The starting design was a 72-residue minibinder of three helices, modelled against L-2-amino-thiazoline-4-carboxylic acid hydrolase from Bacillota. Its first two helices and their connecting loop lay across a largely helical patch of nonpolar side chains and lysines, while its third helix reached one edge. All structures were predicted, and each replacement's effect was inferred from the computed interface rather than measured.

Target sequence: MMKYTGKYYMLFTIFLKKYLKEQYGKDVTKSTLKKAPAIYRDMLDKCDDIGSDNPMAGNIYMCFVFLAVWKAADGAIDPESYRTVVNKFMRSGIVSKFMGGKDINNPDDFKKMKDKFHAMQDWADAHPEYKEKTWDFNFDDKKHRDGSYYHFTRCPLNNFAREYGFLEVLPICCDIDYITTEYSHGVLYRDYTLASGGDICDYWIVPDKVENPE

Starting binder sequence: MTIKEKVEKMMKTLTKIVDTFREIMADPGDDDETLKYYEDKLTDLADEYKDLEDQLKDTPPYHEAMVKFFNQ

The predicted pose of the binder on its target:
Amino acid sequence: MMKYTGKYYMLFTIFLKKYLKEQYGKDVTKSTLKKAPAIYRDMLDKCDDIGSDNPMAGNIYMCFVFLAVWKAADGAIDPESYRTVVNKFMRSGIVSKFMGGKDINNPDDFKKMKDKFHAMQDWADAHPEYKEKTWDFNFDDKKHRDGSYYHFTRCPLNNFAREYGFLEVLPICCDIDYITTEYSHGVLYRDYTLASGGDICDYWIVPDKVENPE
Amino acid sequence: MTIKEKVEKMMKTLTKIVDTFREIMADPGDDDETLKYYEDKLTDLADEYKDLEDQLKDTPPYHEAMVKFFNQ
Repeated sequence: MMKYTGKYYMLFTIFLKKYLKEQYGKDVTKSTLKKAPAIYRDMLDKCDDIGSDNPMAGNIYMCFVFLAVWKAADGAIDPESYRTVVNKFMRSGIVSKFMGGKDINNPDDFKKMKDKFHAMQDWADAHPEYKEKTWDFNFDDKKHRDGSYYHFTRCPLNNFAREYGFLEVLPICCDIDYITTEYSHGVLYRDYTLASGGDICDYWIVPDKVENPE
Repeated sequence: MTIKEKVEKMMKTLTKIVDTFREIMADPGDDDETLKYYEDKLTDLADEYKDLEDQLKDTPPYHEAMVKFFNQ
């Protein structure tokens, strides 16, 4: 199905471990991280194959780390405290440096962001065997005067979470998008998610220096 | 070591962490031996970074260095 790689699991858990220890203690963290690798592999075996060369595949590999850790804890990690842990990790100096360096208030960086989203959809359009399984960017340049707008009607993370019982924690991964948008000096406005029962996930991304965006 | 010297060491460690992260993502290898090599390297760097950051995070030299580093 999806090609297995241990890189995302290894990278994320090395740094996430310290936040897990702070919140849940040494014993819960050790027990959880002993079990999580097998769960992570099983999740990748079970999920819909969206193509491992899909530019969106990283979202599967990264989100599944957080989900696998939660599942491996077998009830010792509640979703509310886990949201705090994940947010602390995603706001860490390491993640900030890795994700930083773009500023969509700069028109060249804004255009690059839009081109990247279009390239992701172009990939899906070029791969009929994966198109119905992966995210679908539905762009609408007339929806808002300011920023960039698109919505998804399909999310393979949501489909996985509904089928295998991860809906309780999937919103933690959905909320990461607010943090990563901030690293590009943007503000994400989102009214709906599939994870919360909506018909779409809407993404309105506006450079953060725009006042009273429309 | 002075506070400034500790901040410089912390920033060197952070740079090594970020460079290693980029190296892993660019490496086509995904075998257990390759991942073990990177895991061992990053674990040592992460421990060093966390120790220094905990000592320094409320100091003016720390804040100045982090602003400069993230604007590169």

Each design was made from, and compared with, the best so far, called the parent. The first replacement, M25D, changed a helix 1 methionine that rested against the target's Tyr8 and Leu11. The computed effect on binding was negative. No reliable pose emerged, probably because a short, charged side chain suited these nonpolar neighbours poorly.

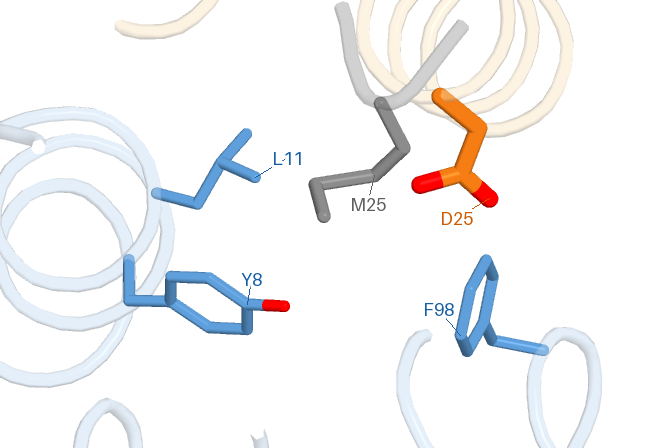
M25D overlaid on the parent's pose, with the old side chain gray, the new one orange and target Tyr8, Leu11 and Phe98 blue. These views use one predicted model apiece and draw its polar contacts as dashes; some don't hold up in repeat predictions, and the text doesn't count them.

I17M replaced a helix 1 isoleucine that touched the target's Phe15 and Ile94. Predicted recognition of the target was poorer than in the parent. The binder could not be placed with confidence, suggesting that isoleucine's compact, branched shape mattered as well as its hydrophobicity.

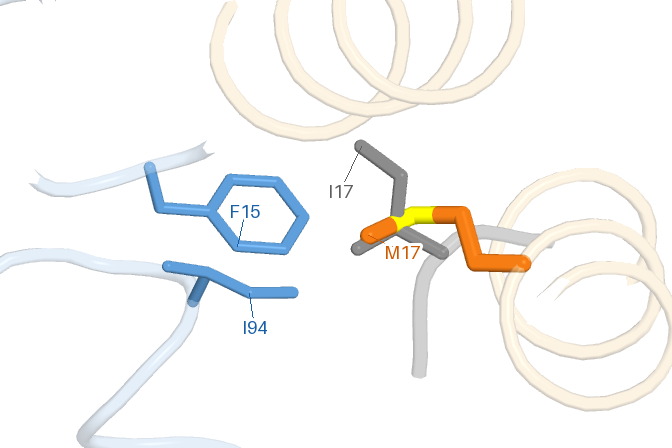
I17M beside target Phe15 and Ile94.

Y49M altered a helix 2 tyrosine with no consistent target contact. The expected affinity roughly matched the parent's. Methionine found no steady partner either, which may explain the tolerance, although binder Leu14 lost contact with target Ile94.

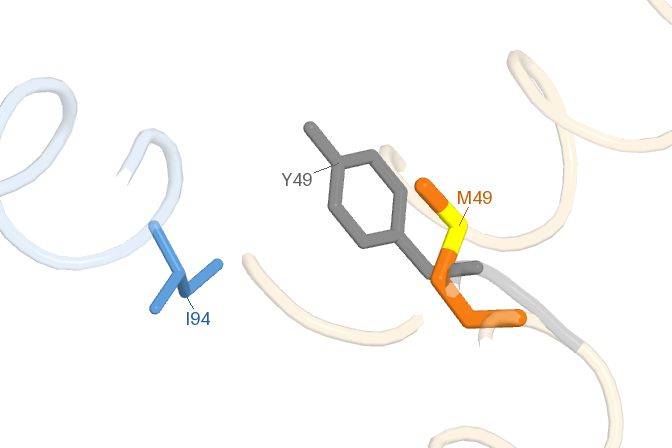
Y49M with target Ile94.

L35D changed a helix 2 leucine lying against the target's Gly6 and Lys7. For modelled binding, the result was a loss. No dependable pose was found; the nearby lysine's charge apparently could not compensate for removing leucine's nonpolar surface.

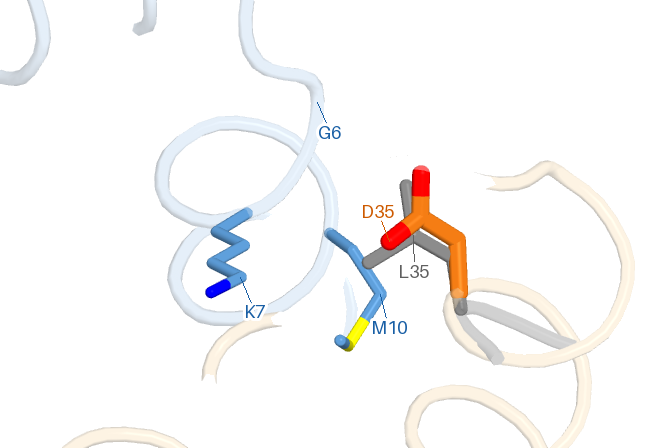
L35D on the parent's pose, near target Gly6, Lys7 and Met10.

F21D and A46W came together. Phe21 in helix 1 had touched target Leu11 and Phe98, and Ala46 in helix 2 had touched target Phe15. The predicted interaction suffered, and the binder's placement became uncertain. Either a charge among nonpolar residues or crowding by tryptophan could have been responsible.

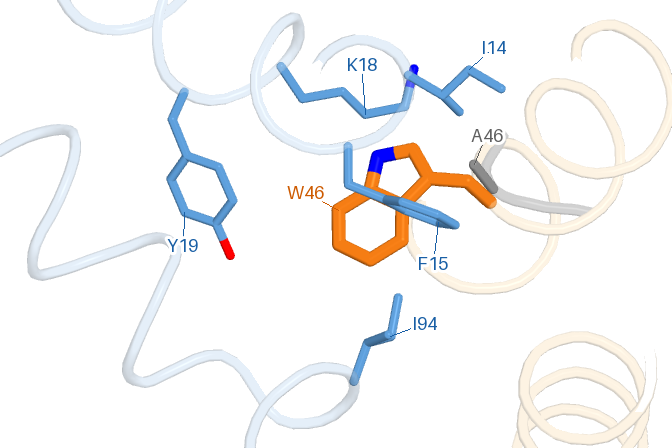
A46W on the parent's pose, among target Ile14, Phe15, Lys18, Tyr19 and Ile94.

F21S and R22P changed the same phenylalanine and its neighbour, which only grazed target Lys97 and Phe98. This design was predicted to bind more loosely and had no clear pose. Serine offered little nonpolar surface and proline tends to disrupt helices, so both were plausible causes.

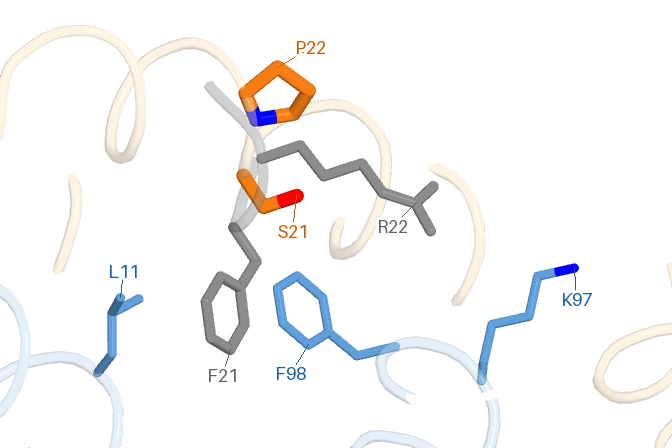
F21S and R22P on the parent's pose, near target Leu11, Lys97 and Phe98.

V18Y replaced a helix 1 valine that leaned on the target's Lys97. Computed against the parent, it was negative for binding. No trustworthy arrangement emerged, perhaps because the ring needed more room than the site allowed.

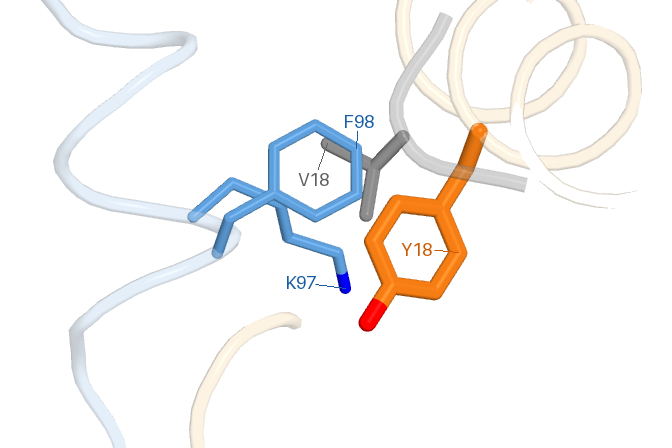
V18Y beside target Lys97 and Phe98.

F21V and D30A changed the ring beside target Leu11 and Phe98 and a loop aspartate hydrogen-bonded to target Thr5. Predicted recognition was about equal to the parent's. Val21 kept both partners and added target Phe15, binder Val18 reached target Phe98, and Ala30 made no lasting contact. A smaller nonpolar residue thus seemed acceptable at 21, though the replacements might have offset each other. The starting design remained the parent.

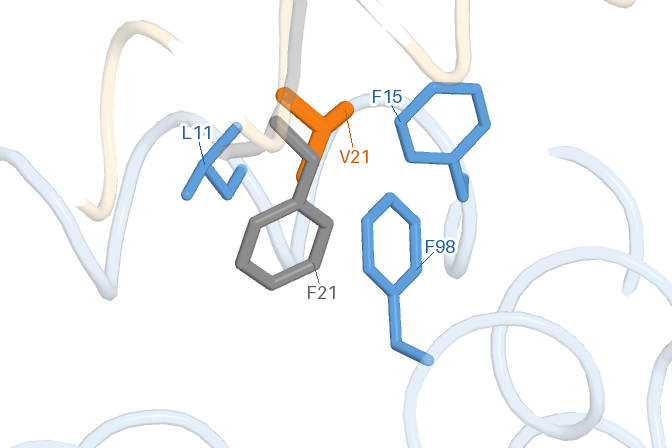
F21V among target Leu11, Phe15 and Phe98.

I24T altered a helix 1 isoleucine that touched target Lys7, Met10 and Leu11 and hydrogen-bonded to that lysine through its backbone. The binder showed a gain in predicted affinity and became the new parent. Thr24 retained everything except the Met10 contact. A smaller, more polar residue may have suited the helix end, but the contacts alone did not explain the gain.

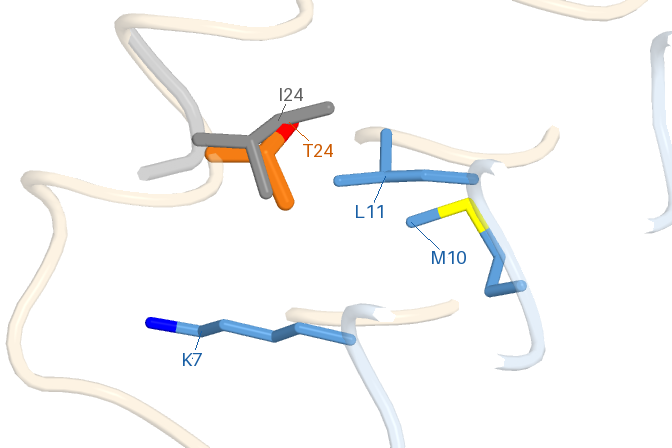
I24T beside target Lys7, Met10 and Leu11.

E53N and F69E were made on this parent, in which Glu53 of helix 2 formed a salt bridge with target Lys18 and Phe69 of helix 3 lay against target Ser96 and Lys97. The result for modelled binding was a large loss, with no reliable pose. Removing the charge pair, the nonpolar ring or both could have accounted for it.

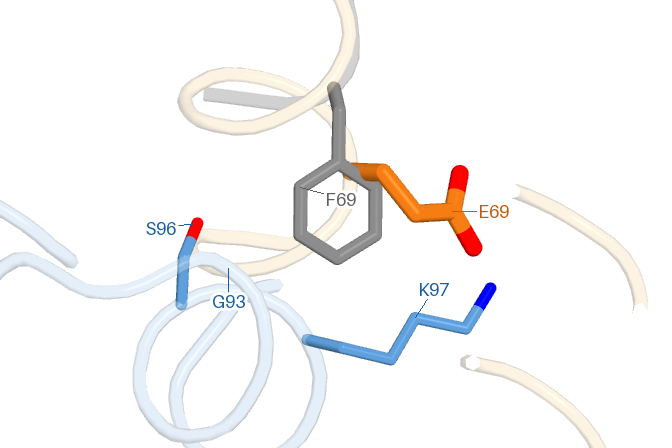
F69E on the parent's pose, near target Gly93, Ser96 and Lys97.

Y38I replaced a helix 2 tyrosine that merely brushed the target's Met10. The predicted interaction suffered badly, and the binder had no settled placement. So slight a contact did not explain this; the tyrosine might have supported the binder's own fold.

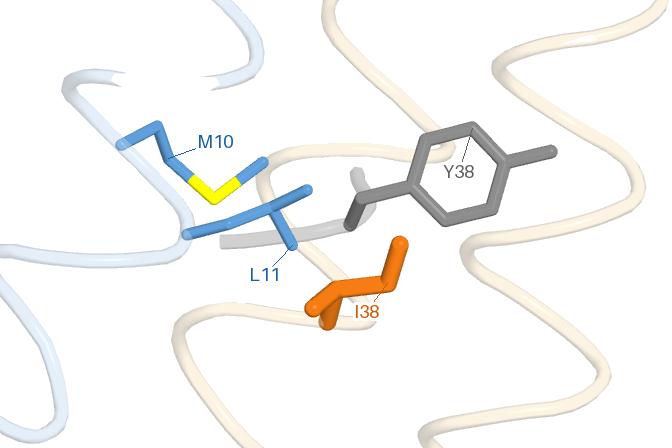
Y38I on the parent's pose, near target Met10 and Leu11.

I17F and Y38E changed the isoleucine against target Phe15 and Ile94 and that same tyrosine near target Met10. The binder was expected to hold the target far more loosely, and its pose was uncertain. Each position had already proved sensitive alone, so neither replacement could be singled out.

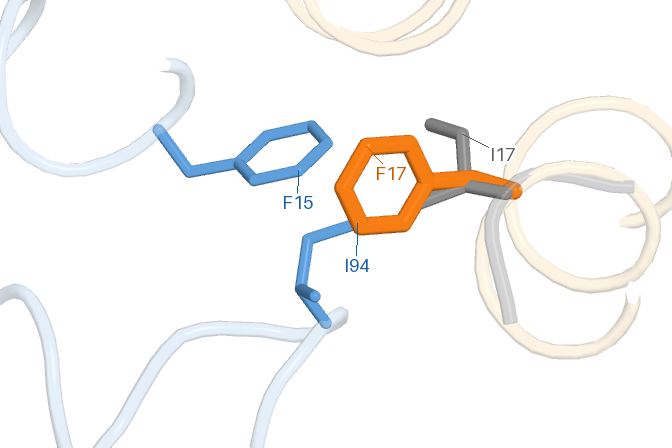
I17F on the parent's pose, beside target Phe15 and Ile94.

L14S and M25F both lay in helix 1, where Leu14 had touched target Gly93 and Ile94, and Met25 target Tyr8 and Leu11. The computed effect on binding was essentially flat, so neither was kept. Ser14 met target Lys97, while Phe25 held methionine's partners and added target Lys7. Helix 2 gained contacts with target Gly93 and Tyr19, but its Leu42 lost target Phe15. Phenylalanine probably preserved the nonpolar character of position 25.

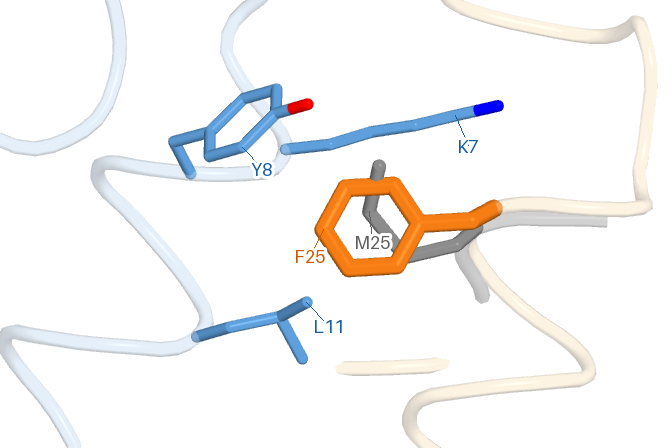
M25F among target Lys7, Tyr8 and Leu11.

M25Q and L35Y replaced the methionine on target Tyr8 and Leu11 and the leucine on target Gly6 and Lys7. Predicted recognition was far poorer than the parent's, without a convincing pose. Glutamine may have been too polar, or tyrosine too large to sit so near the target's backbone.

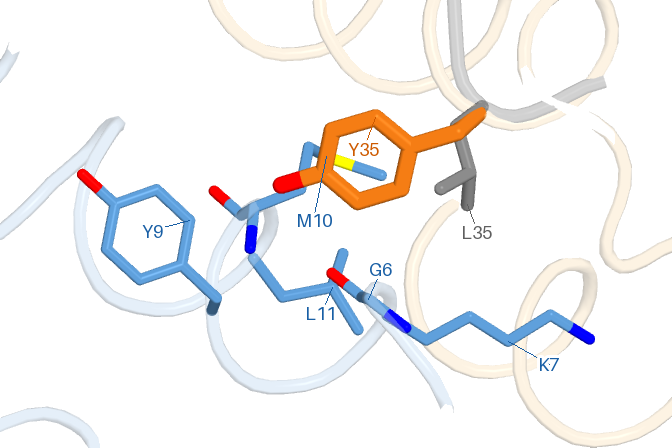
L35Y on the parent's pose, along target Gly6, Lys7, Tyr9, Met10 and Leu11.

F21H changed only Phe21, which in this parent touched target Leu11, Phe12 and Phe98. Expected affinity fell sharply, and no pose could be assigned with confidence. Since valine had been tolerated in an earlier pair, the site seemed to need hydrophobicity more than a ring.

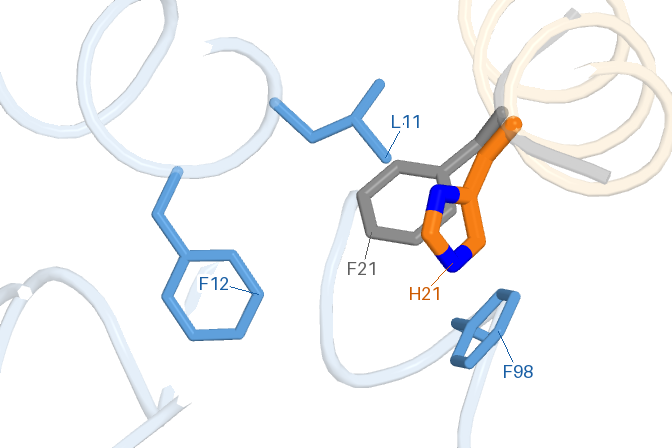
F21H on the parent's pose, among target Leu11, Phe12 and Phe98.

K50Y replaced a helix 2 lysine that rested against the target's Lys18. The result for modelled binding was a large gain, and this design became the parent. Tyr50 contacted target Phe15, Lys18 and Ile94 and hydrogen-bonded to the backbone of that phenylalanine. It probably helped by covering nonpolar surface, anchoring its hydroxyl and removing a positive charge from beside another.

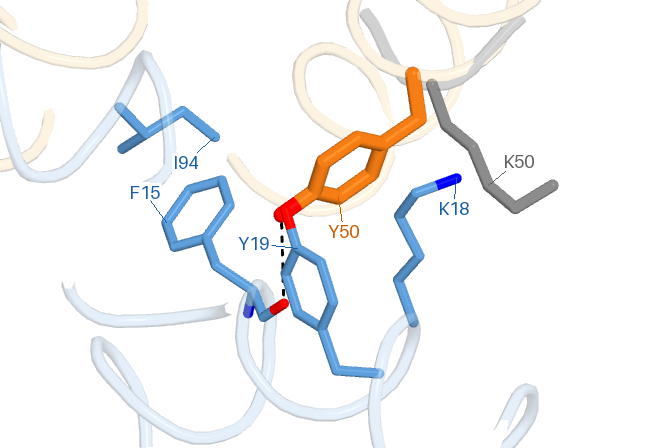
K50Y among target Phe15, Lys18, Tyr19 and Ile94.

F21M and F69V exchanged two phenylalanines, the first against target Leu11, Phe12 and Phe98 and the second against target Lys97. The predicted interaction benefited greatly, and both were kept. Met21 touched target Leu11, Phe15 and Phe98, and Val69 touched target Ser96 and Lys97. The backbone of binder Phe70 gained a hydrogen bond to target His185, while binder Gln72 bonded to the backbone of target Ser96 and met target Gly100. Flexible methionine may have fitted better, or the smaller valine may have let the binder's tail settle; neither was tested alone.

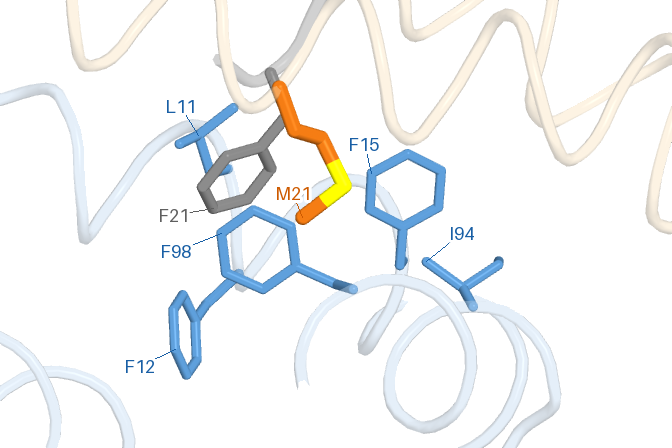
F21M among target Leu11, Phe12, Phe15, Ile94 and Phe98.

This design, carrying F21M, I24T, K50Y and F69V, ranked best overall, with a confidently modelled interface and predicted binding far better than the start's.

Its sequence was: MTIKEKVEKMMKTLTKIVDTMRETMADPGDDDETLKYYEDKLTDLADEYYDLEDQLKDTPPYHEAMVKVFNQ

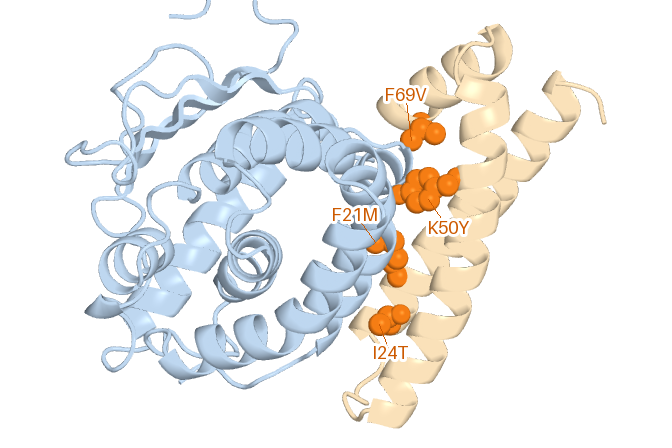
The whole final complex, with the target pale blue, the binder pale orange and side chains that differ from the start as orange spheres.

Taken together, the predictions favored a nonpolar binder face over the target's Leu11, Phe15, Ile94 and Phe98. On the binder, this meant compact branched residues at 17 and 18, a hydrophobic residue such as methionine at 21 and 25, and tyrosine at 50 for both packing and a hydrogen bond. Around the target's Lys7, they favored binder Thr24 and Leu35, alongside backbone hydrogen bonds from the intervening loop. Valine at 69 did well in company with Met21, and Tyr38 was worth retaining despite its slight contact.

The predictions argued against polar or charged side chains at binder positions 21, 25 and 35, and against longer or bulkier ones at 17 and 18. Proline at 22, tyrosine at 35, tryptophan at 46, asparagine at 53 and glutamate at 69 were also suspect, though each appeared only alongside another replacement.